The target is a bacterial DUF1287 domain-containing protein.

Target sequence: MCGTASLTRQLQAQPILNMQPGDVLIRGGFPGHAVIVMDMAENAAGEKIYLLAQSYMPAQDIHILNNPNNKTMSPWYVLNNQDDIQTPEYFFTKEQLKTW

Starting nanobody, numbered sequentially along the chain: QVQLQESGGGLVQAGGSLRLSCAASGNISSLKTMGWYRQAPGKEREFVAAIFINGSAFYADSVKGRFTISRDNAKNTVYLQMNSLKPEDTAVYYCASLSHGYWGQGTQVTVSS

The two are predicted to dock like this:
């Protein structure tokens, strides 16, 4: 188990529209925070949605994050290139998406 | 508390079809988004499909074009129509409401070649 600063050095920048399950949103600093893209889905029109999850320290059960900005689709988030990402506790910018 | 009960699983030949049902009971007024997940032996639970209260449906890539999720809000039931089944679809299928953490007990689907 590593802190978010260590994980940031192991990860690569991921353009937001290339999001895939297993990618992470990370904001550095002390203390740092990370959330994981758990699932993705797509409709017939090609719109994509995703779920985010967080594990609290010390390691505990995975917690699916509600979407405070879209009560109709919560806990799902809509994938787009225009909006940054607001979770219940933390704000992430599109540039904070990383992949392995 | 909400109870979710799946049914309709079974053994089917590759290329065949099955229809799964998920009946919800209890304090169901809070159920807005429903979905299906599956878990094959030795694999992590995998998303299959989700449907919202307004009927909008979303699918994992592996099932698009073959599976259709639908809901009957009057009966508090969600369905998964599975067509063109493949051996890779063999799994226990779970009905779920993720916003509240409710899961059914699962129904086995086995697709033989």
């Amino acid at each position: 188990m590593c802190g978010t600063a260590s994980l940031t050095r192991q990860l690569q920048a991921q353009p937001i529209l290339n999001m895939q399950p297993g990618d992470v949103l990370i904001r550095g600093g002390f203390p740092g925070h990370a959330v994981i893209v758990m699932d993705m889905a797509e409709n017939a029109a090609g719109e994509k949605i995703y779920l985010l999850a967080q594990s609290y320290m010390p390691a505990q059960d995975i917690h699916i994050l509600n979407n405070p900005n879209n009560k109709t689709m919560s806990p799902w988030y809509v994938l787009n290139n225009q909006d940054d990402i607001q979770t219940p506790e933390y704000f992430f910018t599109k540039e904070q998406l990383k992949t392995w | 508390q909400v109870q979710l009960q799946e049914s309709g699983g079974g053994l089917v030949q590759a290329g065949g079809s099955l229809r799964l049902s998920c009946a919800a009971s209890g304090n169901i007024s809070s159920l807005k988004t429903m979905g299906w997940y599956r878990q094959a032996p030795g694999k992590e639970r995998e998303f299959v499909a989700a449907i919202f209260i307004n009927g909008s449906a979303f699918y994992a890539d592996s099932v698009k074009g073959r599976f259709t999720i639908s809901r009957d809000n009057a009966k508090n039931t969600v369905y998964l129509q599975m067509n063109s089944l493949k051996p890779e679809d063999t799994a226990v299928y779970y009905c779920a409401s993720l916003s509240h953490g409710y899961w059914g007990q699962g129904t086995q689907v086995t697709v033989s070649s």

All structures and outcomes described here are computed predictions, not laboratory measurements.

## Candidate 1: positions 33 and 98

T33→N + L98→F is predicted to improve binding over the starting nanobody. In CDR1, T33 only grazes the target's T72, S74 and W76, whereas asparagine reaches far enough to hydrogen-bond with the backbone of T72 and S74. In CDR3, L98 skims the target's L51 and P75, while phenylalanine settles against P75 and W76, whose rings are natural partners for a flat aromatic face.

Either substitution could account for the gain. Both carry forward into the template, the best design so far, on which the next candidate is built.

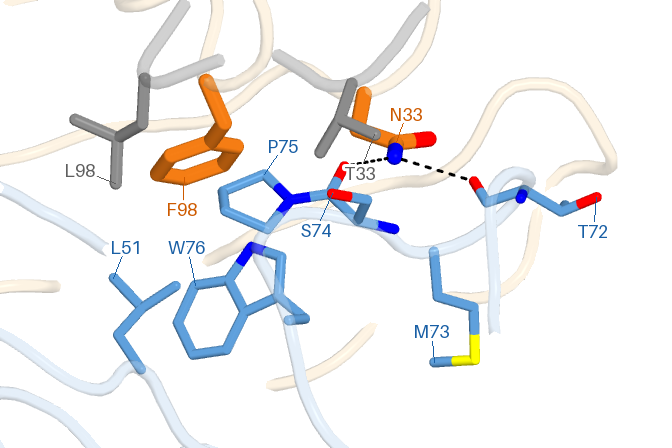
T33→N + L98→F, with old side chains in gray, new ones in orange, and target residues L51, T72, M73, S74, P75 and W76 in blue. In every panel, a dashed line is a polar contact in that particular model; a bond that most other predictions lack is treated as absent in the text.

## Candidate 2: positions 57 and 59

With A57→G + Y59→D, both in CDR2, predicted affinity falls sharply. In the template, A57 lightly brushes the target's E42 and N43, and Y59 forms a backbone-to-backbone hydrogen bond with E42. The variant cannot be placed reliably on the target. Glycine may loosen the loop, or aspartate may be repelled by the negatively charged E42. Neither is kept.

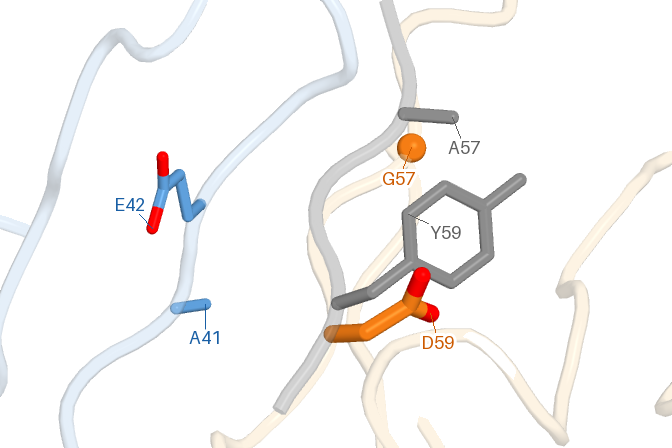
A57→G + Y59→D beside target residues A41 and E42.

## Candidate 3: position 58

F58→Q is predicted to impair binding severely. The template's phenylalanine, in CDR2, lies across the target's A41, E42, N43, E47 and I49, and with glutamine no dependable binding arrangement emerges. A flexible, polar amide probably cannot replace a broad ring covering the nonpolar parts of this patch. F58 stays.

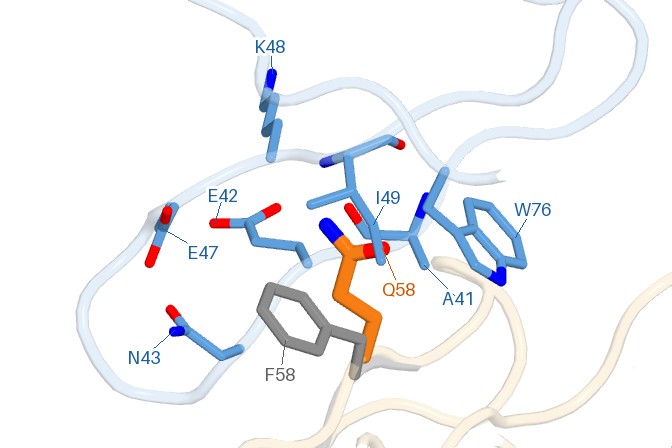
F58→Q overlaid on the template's pose, with target residues including A41, E42, N43, E47 and I49.

## Candidate 4: position 59

Y59→V comes out behind in the prediction and is dropped. The backbone hydrogen bond to the target's E42 survives, so the contacts do not explain the loss. The larger tyrosine may help support the nanobody's own local shape.

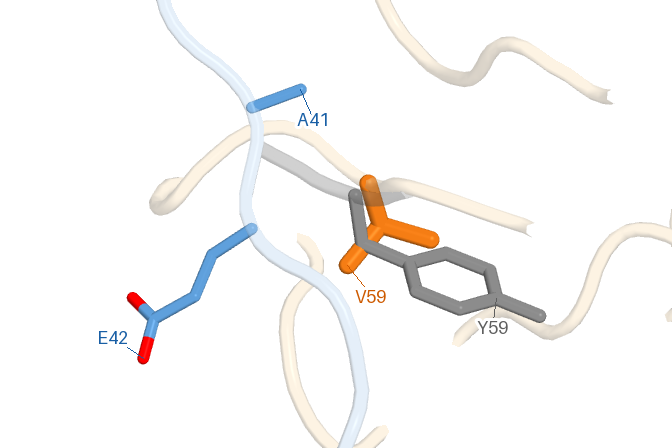
Y59→V next to target residues A41 and E42.

## Candidate 5: position 99

S99→K leaves predicted affinity about the same. This CDR3 serine sits at the fringe of the interface, in faint contact with the target's S74 and P75, and lysine merely brushes P75. The added positive charge appears to find no partner, and the template is unchanged.

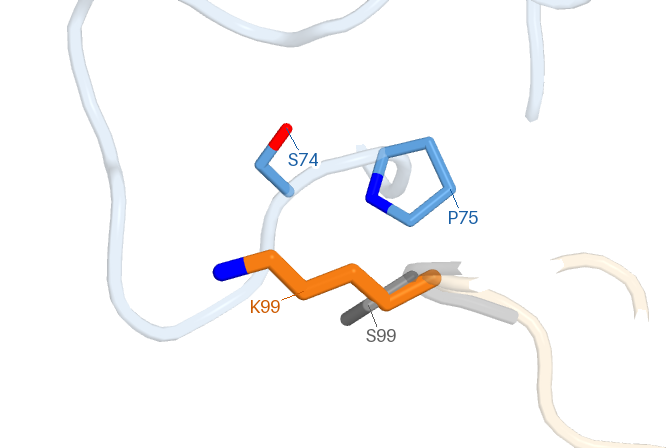
S99→K near target residues S74 and P75.

## Candidate 6: positions 57 and 58

A57→S + F58→I is predicted to destabilize the complex greatly, and both are discarded. No trustworthy pose remains to show new contacts. In the template, A57 is peripheral, while F58 covers the target's surface around A41 and I49. Isoleucine is hydrophobic but branched, so it may be a poor replacement for a flat ring, though the serine could also contribute.

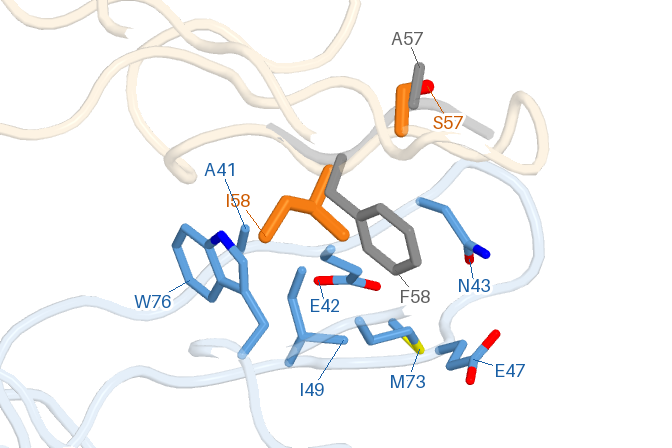
A57→S + F58→I overlaid on the template's pose, with target residues including A41, E42, N43, E47 and I49.

## Candidate 7: position 52

Predicted affinity falls steeply with F52→Y. The CDR2 phenylalanine rests on a hydrophobic patch formed by the target's I49, M73 and W76, and the tyrosine variant has no reliable placement. The only difference is a hydroxyl at the tip of the ring, which may crowd the patch or be buried without a hydrogen-bond partner. The template keeps F52.

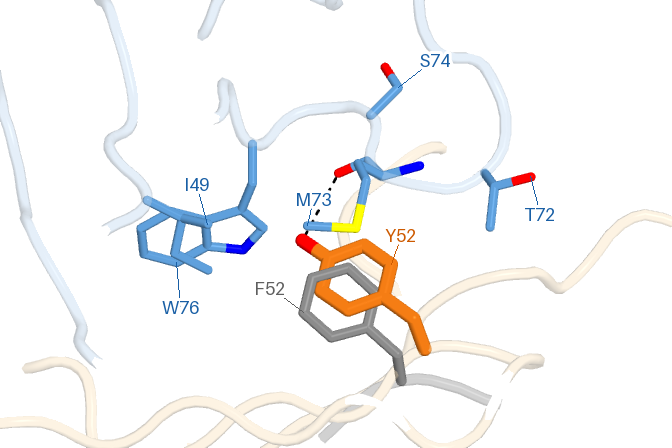
F52→Y among target residues I49, T72, M73, S74 and W76.

## Candidate 8: positions 57 and 98

A57→T + F98→Y is predicted to diminish binding greatly, so neither carries forward. The template has A57 at the edge of the target's E42 and N43, and F98 against its P75 and W76, but the variant's position is uncertain. A hydroxyl at 98 may suit those rings poorly, or a branched threonine may fit badly at 57.

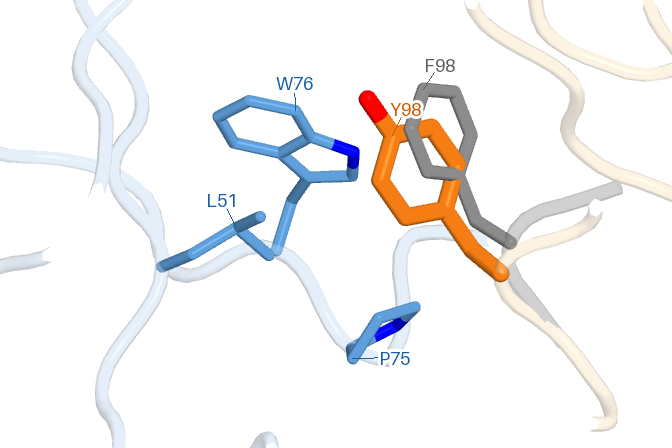
F98→Y with target residues L51, P75 and W76.

## Candidate 9: position 99

S99→N comes out ahead in the prediction and joins the template. Like serine, asparagine makes only glancing contact with the target's S74 and P75. Its amide is generally well suited to exposed backbone, but no new bond appears here to explain the gain.

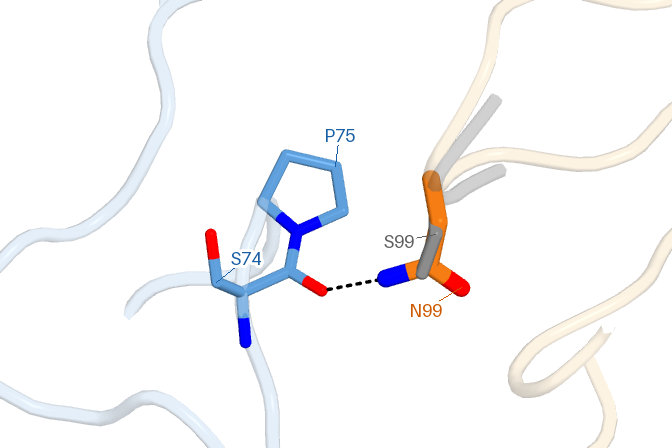
S99→N beside target residues S74 and P75.

## Candidate 10: positions 52 and 59

F52→W + Y59→R comes out roughly level in the prediction. Tryptophan keeps the contacts with the target's I49, M73 and W76, and also leans on T72 and hydrogen-bonds to its backbone. R59 retains the backbone bond to the target's E42.

Elsewhere, the nanobody's N33 loses its bond to T72, A50 parts from the target's W76, and F58 from its E47. The gains and losses plausibly cancel, and the template stands.

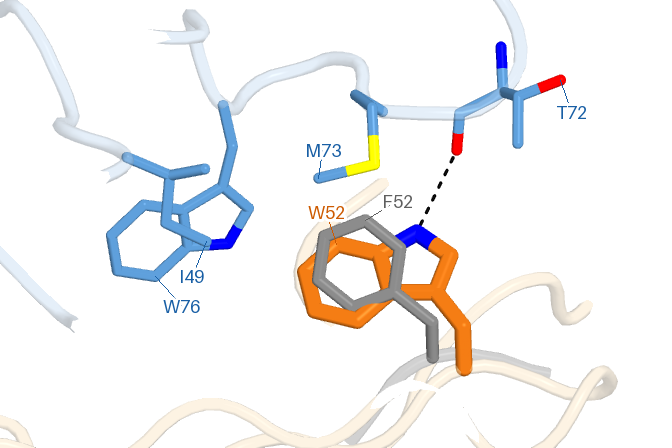
F52→W among target residues I49, T72, M73 and W76.

## Candidate 11: positions 58 and 99

F58→Y + N99→L is predicted to impair binding heavily and is set aside. The variant yields no convincing complex. Tyrosine adds a hydroxyl to the ring that covers the target's A41 and I49, while leucine removes a polar group near its S74 and P75. F58's broader contact makes it the likelier source of the loss, but the effects are not separated.

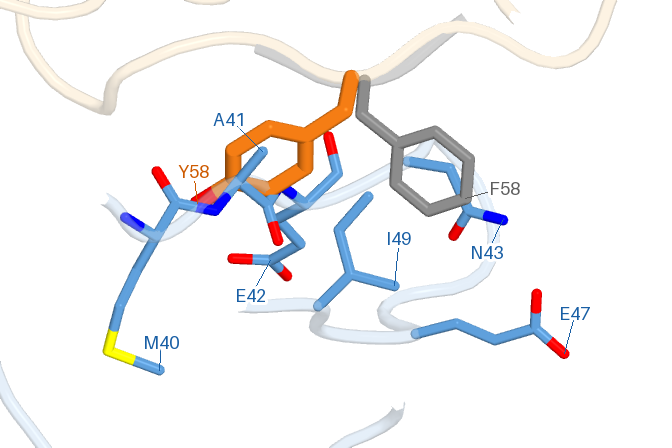
F58→Y overlaid on the template's pose, with target residues M40, A41, E42, N43, E47 and I49.

## Candidate 12: positions 33 and 98

N33→L + F98→H comes out far behind in the prediction, with no dependable pose. Leucine's side chain cannot reproduce N33's hydrogen bond to the backbone of the target's T72. Histidine offers the target's P75 and W76 a smaller, more polar ring than phenylalanine does. Either could be costly, and N33 and F98 remain.

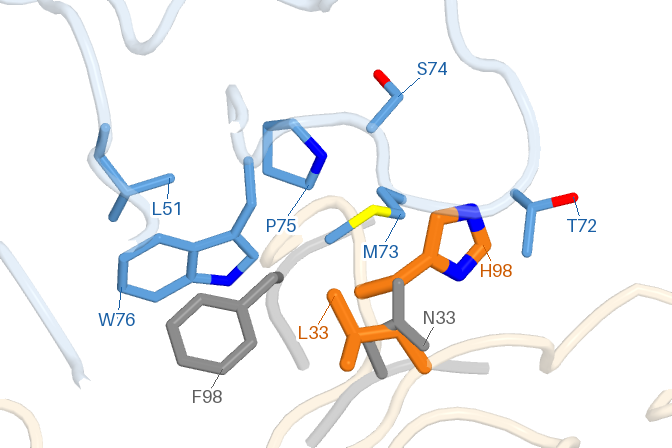
N33→L + F98→H with target residues L51, T72, M73, S74, P75 and W76.

## Candidate 13: position 32

K32→Y is predicted to boost binding. The CDR1 lysine has no consistent contact with the target, whereas tyrosine lies against the target's K71 and T72. The ring likely extends the interface along this loop, and removing a positive charge near K71 may help too. Y32 enters the template.

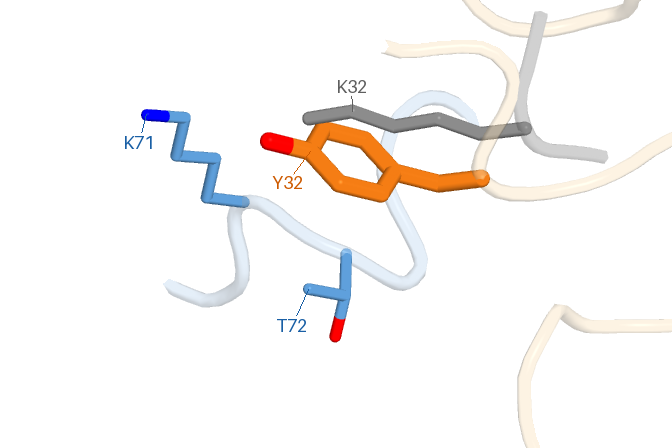
K32→Y next to target residues K71 and T72.

## Candidate 14: positions 52 and 59

With F52→Y + Y59→D, predicted affinity falls far below that of the template, which is retained. Without a reliable pose, neither position 52's contacts with the target's I49, M73 and W76 nor position 59's bond to its E42 can be traced. F52→Y is very damaging alone in candidate 7, so this result says little about the aspartate.

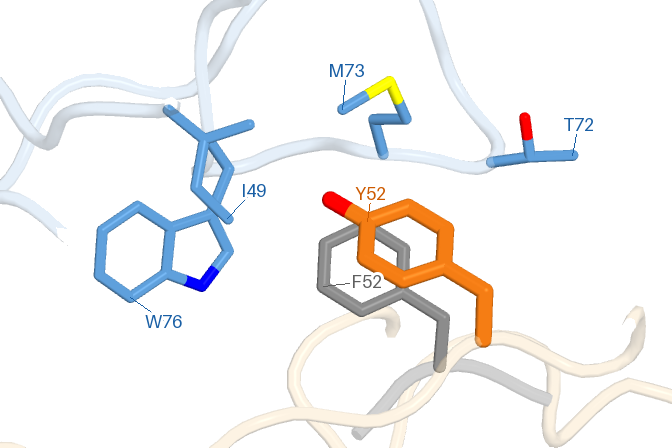
F52→Y beside target residues I49, T72, M73 and W76.

## Candidate 15: positions 33 and 59

N33→F + Y59→R is predicted to destabilize the complex and is not kept. Position 33 trades hydrogen bonds to the target's T72 and S74 backbone for nonpolar contact with I49, M73 and W76. R59 preserves the backbone bond to the target's E42.

The nanobody's F52 gains contact with T72, but Y32 leaves the target's K71, A50 leaves its W76, and framework residue Y37 loses a hydrogen bond to its D39. The new ring may be shifting the whole fit, although arginine could share the responsibility.

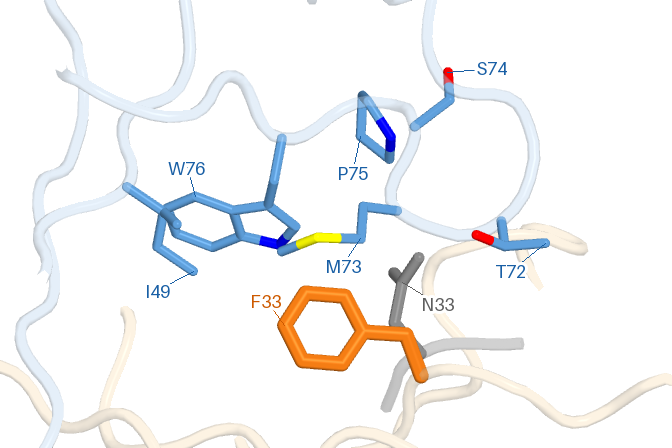
N33→F among target residues I49, T72, M73, S74, P75 and W76.

## Candidate 16: positions 52 and 59

Predicted affinity rises with F52→L + Y59→F, which becomes the template. Leucine stays against the target's M73 but gives up I49 and W76, and F59 keeps the backbone bond to its E42. The nanobody's N99 now hydrogen-bonds to the target's S74 backbone, while Y32 loses touch with the target's K71, and F58 with its E47.

A smaller residue at 52 may let CDR3 settle more favorably, but neither substitution is tested alone.

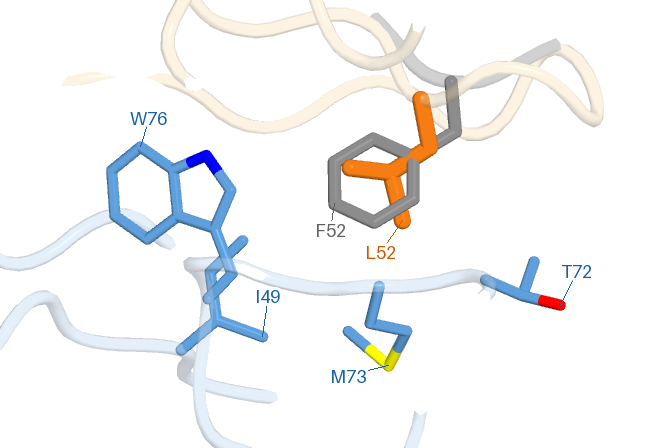
F52→L with target residues I49, T72, M73 and W76.

## Candidate 17: positions 52 and 59

L52→V + F59→D is predicted to diminish binding sharply, so the template holds. Valine still meets the target's M73, and D59 still bonds to the backbone of its E42. The nanobody's F58 gains contact with M73, and Y32 loses the target's T72.

These modest shifts hardly explain so large a drop. Repulsion is plausible, since D59 adds negative charge near E42, which already lies close to the nanobody's D61. The shorter valine may also matter.

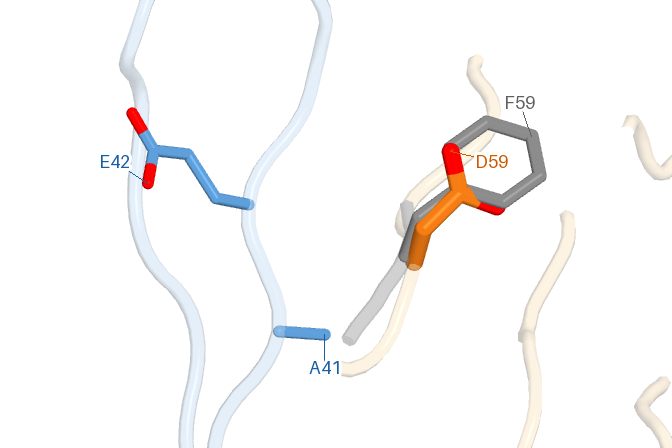
F59→D near target residues A41 and E42.

## What the target wants

The best design is candidate 16, which carries K32→Y + T33→N + F52→L + Y59→F + L98→F + S99→N. It comes out far ahead of the starting nanobody in the prediction, with a confidently modelled interface.

Final sequence: QVQLQESGGGLVQAGGSLRLSCAASGNISSLYNMGWYRQAPGKEREFVAAILINGSAFFADSVKGRFTISRDNAKNTVYLQMNSLKPEDTAVYYCASFNHGYWGQGTQVTVSS

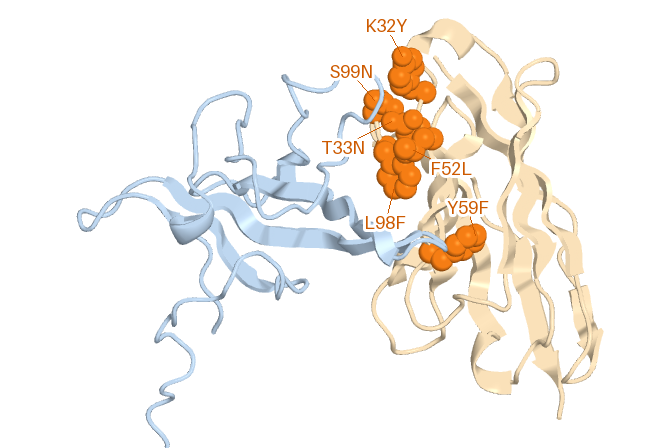
The whole final complex, with the target in pale blue, the nanobody in pale orange, and side chains that differ from the start as orange spheres.

Along the target's strands, the predictions favor phenylalanine at nanobody position 58, covering A41, E42, N43 and I49. Position 59 bonds to E42 through its backbone and does well as phenylalanine or tyrosine. Several nanobody residues that are never varied complete this side: Y37 hydrogen-bonds to the target's D39, K64 forms a salt bridge with its E42, and F47 and A50 rest against its W76.

Along the target's loop from K71 to W76, the predictions favor asparagines at nanobody positions 33 and 99 to engage the backbone. They also favor nonpolar surfaces around those bonds: tyrosine at 32 against the target's T72, leucine at 52 against its M73, and phenylalanine at 98 against its L51, P75 and W76.

The clearest things to avoid, each tested alone, are glutamine at 58, tyrosine at 52 and, less severely, valine at 59. Paired substitutions also argue, with less certainty, against aspartate at 59, hydrophobic residues at 33, replacing A57, and the other alternatives tried for F58 and F98.